# A Helical Minibinder Against a PIN Domain

The starting design is a 66-residue minibinder that lays its second helix against a PIN domain-containing protein from the Bacteroidota/Chlorobiota group.

Target sequence: MTVLLDTNVLIDAAVVSRSYHGTAVRLIAAAERDTIDGLVAPTSIATCWYVAHEREDTDPRPLFDLLADVMRLAPMGRSPLRKALQNPGTDDFEDSYLAAAGTSASASAIATRNESDFVSTTLTPYHPLDLVEMLDE

Starting binder: MSEKERLRAQLEELLRQFAGLDPRMASKVGFMLTLLEVRGPKSYERVRRFIAEARAEYERQKRRGQ

Here is the predicted structure of the unmutated complex.
């Protein structure tokens, strides 16, 4: 299963004090073990930098280096951009572009704490807790 | 107790020790916990080296605070 991580799941992985930190780390571990084909978007990495470094006083660069080894990056080029503009699927353009990029990289699912934000996209939303439980057989 | 569990416990202690003392070091400890959970045995040598260095740093900072 190819799973895109939502921006907030990535921030949860970067910031130890976040309630869902452990769950986000378990999803990245699942990608390391090839239990999922894990995807992250370049825009999520940029937002994670801002939130972790500028707001949470946390250097997320070691996590980004780990993600480069463990995850695929969803290309956010012209084609996903145009898909997001034509068929947004959400009211938040950043989320629409993220979903289009994930779909273009063969994602079928998105791990997100805001499932309702993605119900009208081509990605099946899973709460990270539910997804980790599904992967723990 | 497994090696992973032993290393996790040592990192968790360091996290508590640095949390009120040095937020940047606490963040580094936090990442080493993430690395341990994601990579497992592939990370053990790197985690052990970090623990040794972080313990020495904690003792230096504790002495300065006293």
């Amino acid at each position: 299963m190819t799973v895109l991580l939502d921006t907030n799941v990535l921030i949860d992985a970067a910031v130890v004090s976040r309630s869902y930190h452990g769950t986000a780390v378990r999803l990245i571990a699942a990608a390391e073990r090839d239990t999922i084909d894990g995807l992250v978007a370049p825009t999520s990495i940029a937002t994670c930098w801002y939130v972790a470094h500028e707001r949470e006083d946390t250097d997320p660069r070691p996590l980004f280096d780990l993600l480069a080894d463990v995850m695929r990056l969803a290309p956010m080029g012209r084609s996903p951009l145009r898909k997001a503009l034509q068929n947004p699927g959400t009211d938040d353009f950043e989320d629409s572009y993220l979903a289009a990029a994930g779909t273009s990289a063969s994602a079928s699912a998105i791990a997100t704490r805001n499932e309702s934000d993605f119900v009208s996209t081509t990605l099946t939303p899973y709460h990270p807790l539910d997804l980790v439980e599904m992967l723990d057989e | 107790m497994s090696e992973k569990e032993r290393l996790r416990a040592q990192l968790e202690e360091l996290l508590r020790q640095f949390a009120g003392l040095d937020p940047r070091m606490a963040s580094k400890v936090g990442f080493m916990l993430t690395l341990l959970e994601v990579r497992g045995p592939k990370s053990y040598e790197r985690v052990r080296r970090f623990i040794a260095e972080a313990r020495a740093e904690y003792e230096r900072q504790k002495r300065r605070g006293q």

At one end of helix 2, binder R24 forms a salt bridge with target D57, and binder S27 rests on target T58. In the middle, binder F31 meets target P62 and L63, while binder T34 and E37 lie against target V25. At the far end, binder V38 sits among target I28, A29, E32 and L66, and binder R39 and K42 pair with target E32.

All structures and binding effects here come from prediction, not measurement. Each mutant is built on the baseline, the best design so far, and swaps always name binder residues.

## Helix 2 and its neighbors

For the binder carrying G30Y/F31I/V38D, predicted association is strongly disfavored relative to the baseline. No reliable binding mode emerges. The mutant adds bulk near target V16, removes the ring on target P62 and L63, and puts an acid near target E32 and L66. Any of these could be responsible, and none is kept.

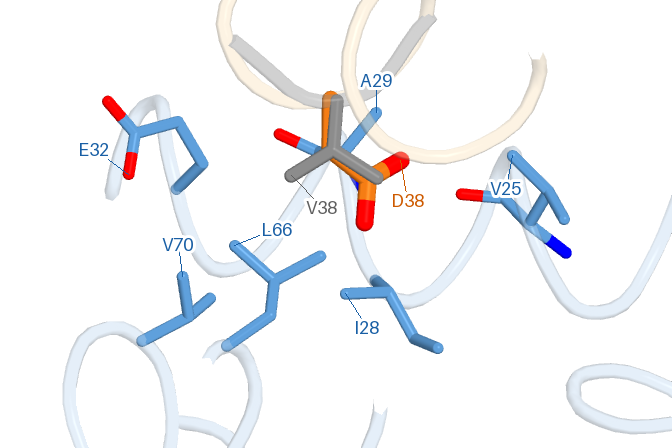
V38D overlaid on the baseline pose near target A29, E32 and L66, with the old side chain gray, the new one orange and target residues blue. Here and below, any dashes link polar atoms that lie close in one sampled model; only those that persist from model to model count as bonds in the text.

Bottom line on M32A/K42R/E45R: predicted binding is about the same. Arginine at binder position 42 preserves the salt bridge to target E32, and positions 32 and 45 make no consistent contact before or after. The baseline stays.

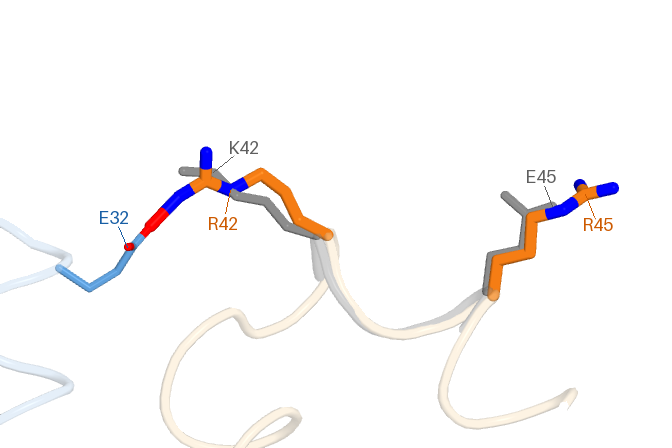
K42R and E45R, shown with target E32.

In the E37V mutant, modelled recognition of the target is far poorer. Binder E37 lies against target V25, so valine might seem a natural partner, yet the complex becomes uncertain. The contacts do not explain this, though valine's low helix propensity may contribute.

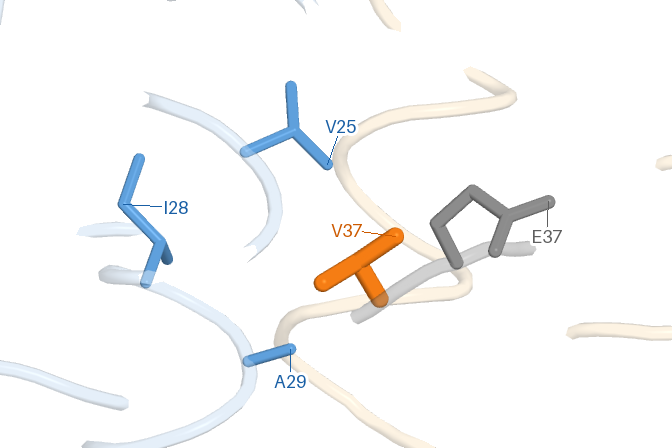
E37V overlaid on the baseline pose near target V25, I28 and A29.

In terms of predicted binding, V38K is a large step backward. Although target E32 offers an opposite charge nearby, the mutant has no dependable placement. A long, charged side chain probably fits poorly where valine meets target I28, A29 and L66.

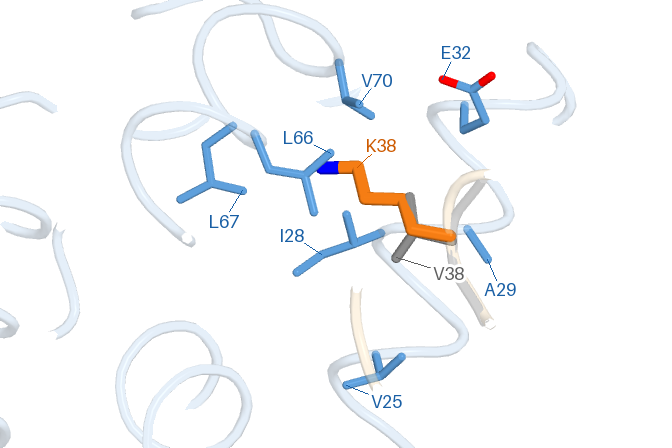
V38K overlaid on the baseline pose among target I28, A29, E32 and L66.

When introduced into this binder, T34S has essentially no effect on predicted binding. Threonine leans on target V25, whereas serine contacts target H21 and hydrogen-bonds to it. The exchange appears even, and the starting design remains the baseline.

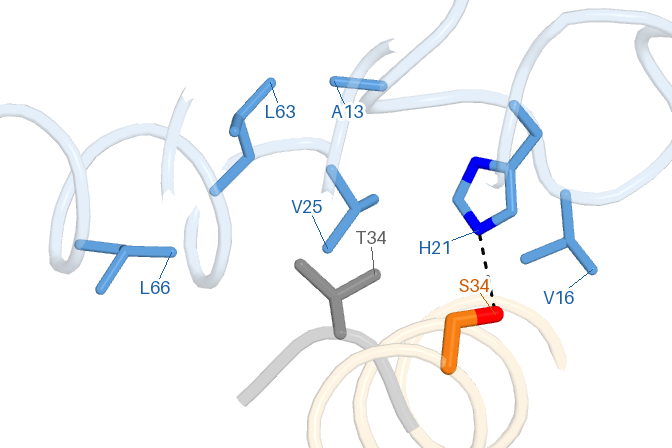
T34S beside target H21 and V25.

Predicted affinity class for K28A: improved. The lysine has no stable partner, and alanine only grazes target D59 and P62. Such light contact explains little, but alanine may stabilize helix 2 or let it settle closer to the target. K28A enters the baseline.

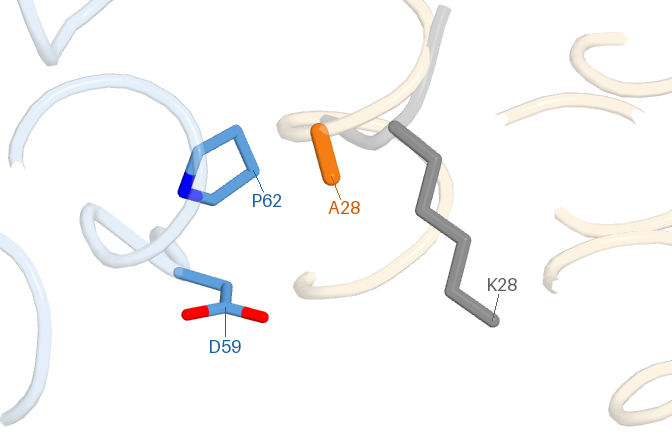
K28A beside target D59 and P62.

## The acidic flanks of the site

For the binder carrying R46Y, computed association is strongly disfavored. In the current baseline, binder R46 reaches from helix 3 to form salt bridges with target D65 and D69 while lying against target L66. Tyrosine merely brushes these residues, suggesting that a neutral ring cannot replace the charge pairing.

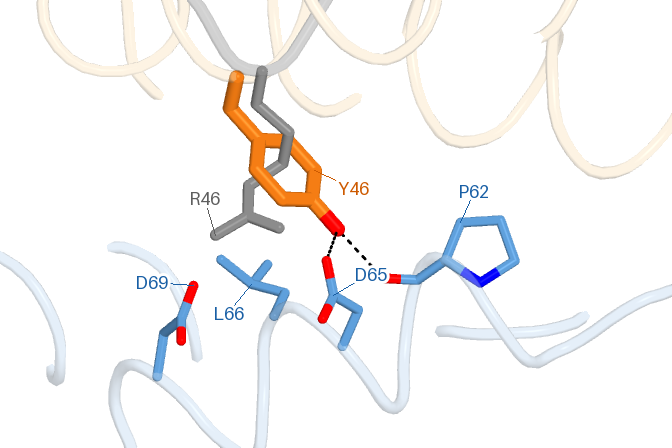
R46Y facing target D65, L66 and D69.

Bottom line on P23S: little change in expected binding. At the start of helix 2, proline's packing against target D57 gives way to a serine hydrogen bond with the same residue. The swap is not kept.

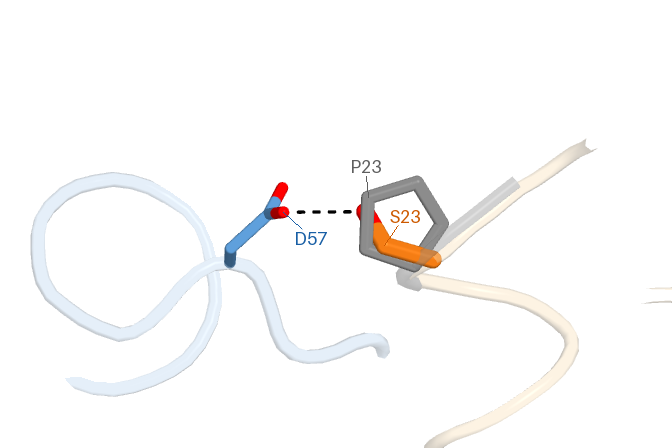
P23S beside target D57.

In the P23I/F31Y/R46D mutant, predicted recognition is far poorer. Binder I23 still meets target D57, and binder Y31 still meets target P62 and L63, but D46 loses the salt bridges to target D65 and D69. The binder shifts, gaining packing through its E37 and V38 while its R24 loses contacts with target H53 and D57. Charge reversal is a plausible cause given R46Y, though this mutant does not isolate it.

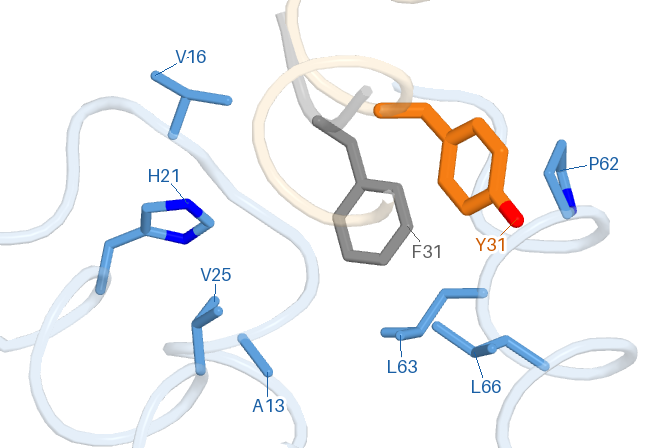
F31Y near target V25, P62 and L63.

## The surface around target E32 and L66

In terms of predicted binding, L35Y is an improvement over the baseline. In helix 2, leucine only skims target V25 and L66. Tyrosine lies against target L66 and E32 and hydrogen-bonds to the latter, so a ring with a polar tip seems to suit this mixed surface. Binder R24, F31 and R39 also gain packing, on target D59, V25 and A29 respectively. L35Y is carried forward.

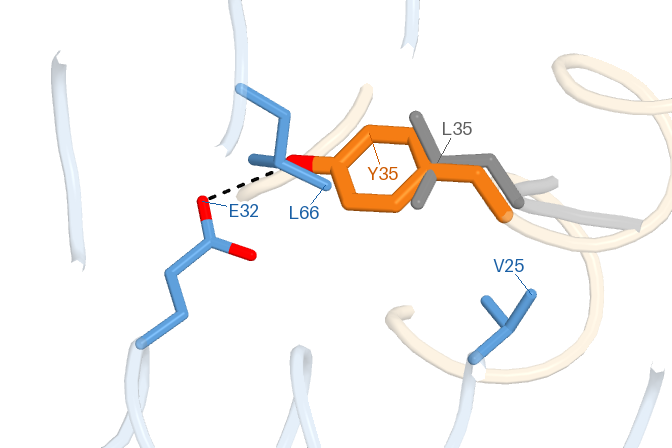
L35Y with target V25, E32 and L66.

When introduced into this binder, M32Y/T34A/Y35F severely impairs modelled binding. In the baseline, binder M32 now touches target P62, and binder T34 and Y35 hydrogen-bond to target H21 and E32 respectively. The mutant removes both hydroxyls, enlarges position 32 and finds no convincing binding mode. These effects cannot be separated.

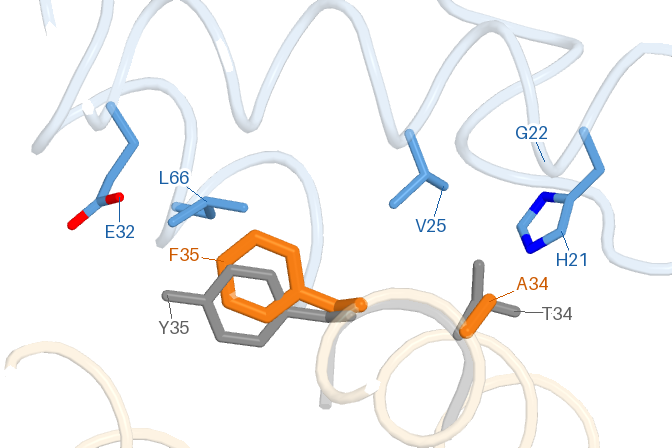
Y35F and T34A overlaid on the baseline pose near target H21, V25, E32 and L66.

Predicted affinity class for Y35H: severely compromised. Histidine keeps contact with target L66 but loses both the packing and the hydrogen bond at target E32, and binder R24 leaves target D59. The smaller, more polar ring probably offers neither tyrosine's reach nor leucine's hydrophobicity. Tyrosine stays.

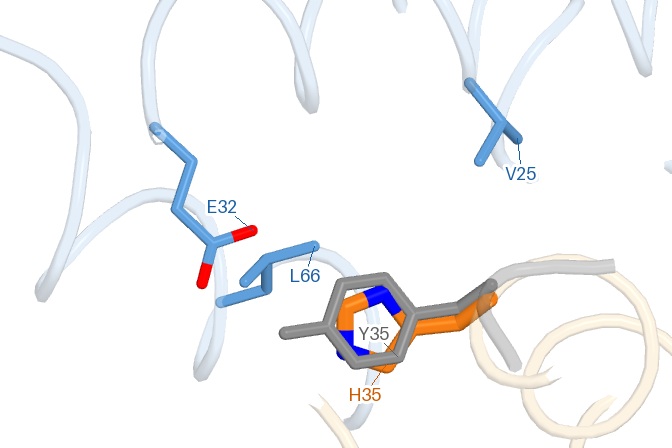
Y35H with target V25, E32 and L66.

For the binder carrying A28R/V38A/R39K, predicted association is disfavored. Binder R28 gains a salt bridge to target D59. However, binder A38 keeps only target R26, where valine in this baseline also meets target V25, and binder K39 gives up the salt bridge to target E32. Binder R49 also loses its pairing with target D65. Together, the losses appear to outweigh the gain.

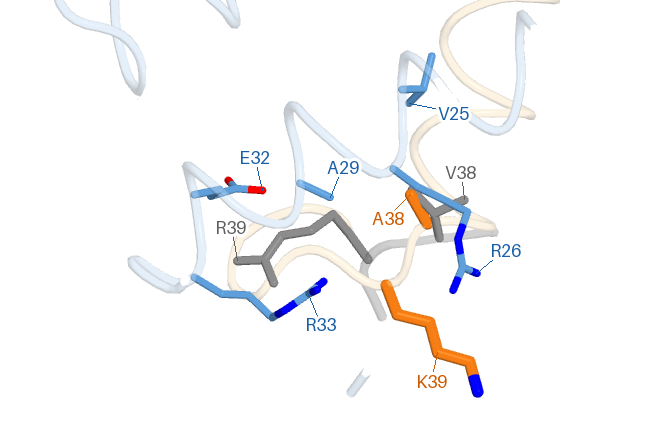
V38A and R39K near target V25, R26, E32 and R33.

## The loop around target D57

Bottom line on R24L/F31L/F50L: poorer predicted binding. Binder L24 still lies along target H53 and the D57 to D59 loop, but cannot reproduce arginine's salt bridge to D57 or its hydrogen bond to the H53 backbone. Binder L31 trades target V25 and L63 for A14 and P60, and position 50 in helix 3 loses target P62. The binder shifts, breaking its hydrogen bonds to target H21 and E32, and its Y35 turns to target D69. No single swap can be blamed.

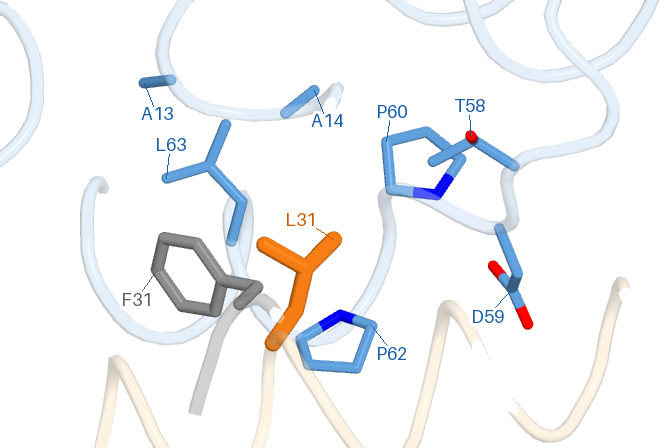
F31L near target A14, P60, P62 and L63.

In the R24L/G30V/R46W mutant, computed recognition is far poorer. The swaps remove the arginines that pair with target D57, D65 and D69, and add a branched side chain near target V16. No trustworthy complex results. Lost charge pairing would fit the earlier mutants, but crowding is also possible. The baseline is unchanged.

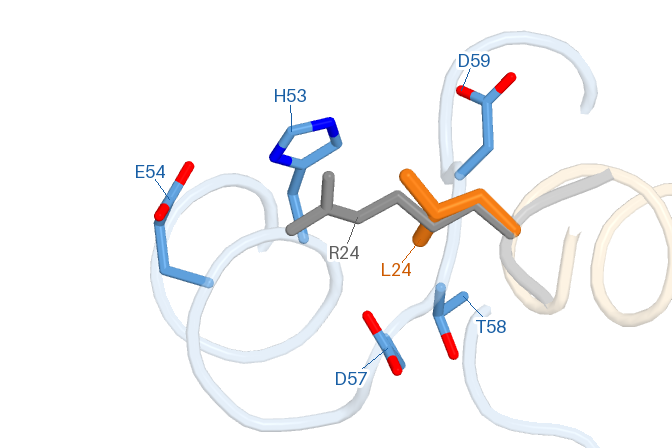
R24L overlaid on the baseline pose near target H53, D57, T58 and D59.

## The end of helix 2 and the adjoining loop

In terms of predicted binding, R39V/E45R/R55K improves on the baseline. In the binder's loop, R39 pairs with target E32 but also sits near the positive target R33. Valine only lightly contacts target A29 and E32, and binder positions 45 and 55 still have no regular partner. Binder S43 gains a hydrogen bond to target E32 and binder R46 adds packing on target D69, while binder M32 leaves target P62. Relief of charge repulsion may help, though no swap is isolated. All three are carried forward.

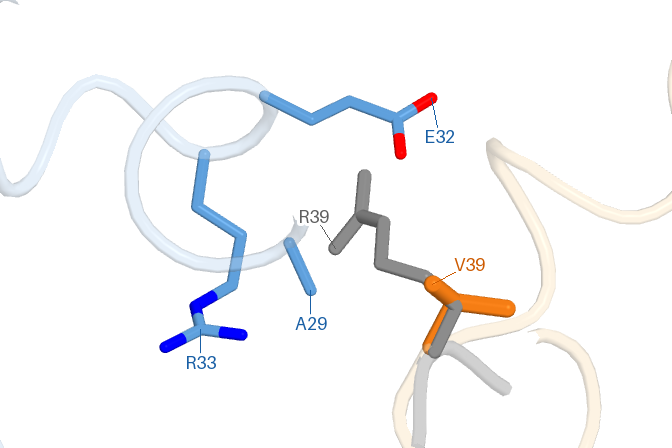
R39V near target A29, E32 and R33.

When introduced into this baseline, Y35L impairs predicted binding. Leucine rests on target V25 and L66 but loses the hydrogen bond and packing at target E32. New contacts from binder P23 and V38 apparently do not compensate. This agrees with the earlier L35Y comparison, and tyrosine stays.

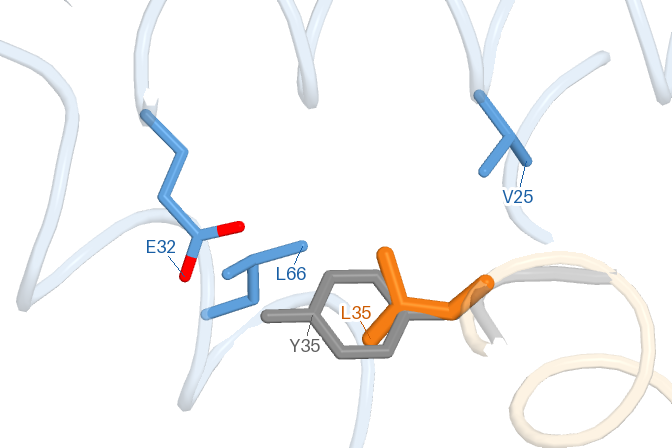
Y35L with target V25, E32 and L66.

## The whole interface

The best design of the series carries K28A/L35Y/R39V/E45R/R55K. Its interface is modelled with confidence, and its predicted binding is far better than that of the start.

Final binder: MSEKERLRAQLEELLRQFAGLDPRMASAVGFMLTYLEVVGPKSYRRVRRFIAEAKAEYERQKRRGQ

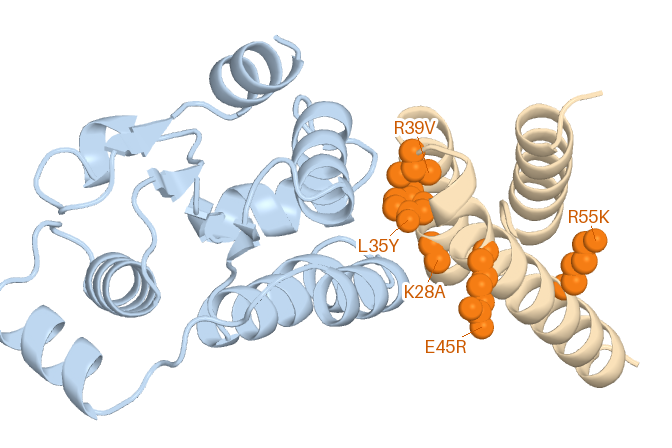
The final complex, with the target pale blue, the binder pale orange and side chains that differ from the start as orange spheres.

The predictions favor a helix with a largely nonpolar center, flanked by arginines that meet the target's acids. In the center, binder F31 covers target V25, P62 and L63, and a compact hydrophobic V38 meets target V25 and R26. A small A28 and an aromatic F50 rest on target P62. Position 35 does best with tyrosine, which spans target L66 and E32, while position 34 accepts threonine or serine near target H21. On the flanks, binder R24 engages target H53 and D57, and binder R46 pairs with target D65 and D69. A neutral residue at binder position 39, near target R33, may also help.

The single swaps argue against lysine at 28 or 38, histidine or leucine at 35, valine at 37 and tyrosine at 46. The combined swaps suggest, less firmly, avoiding acids at 38 or 46, bulk at 30, and loss of the arginine at 24 or the ring at 31.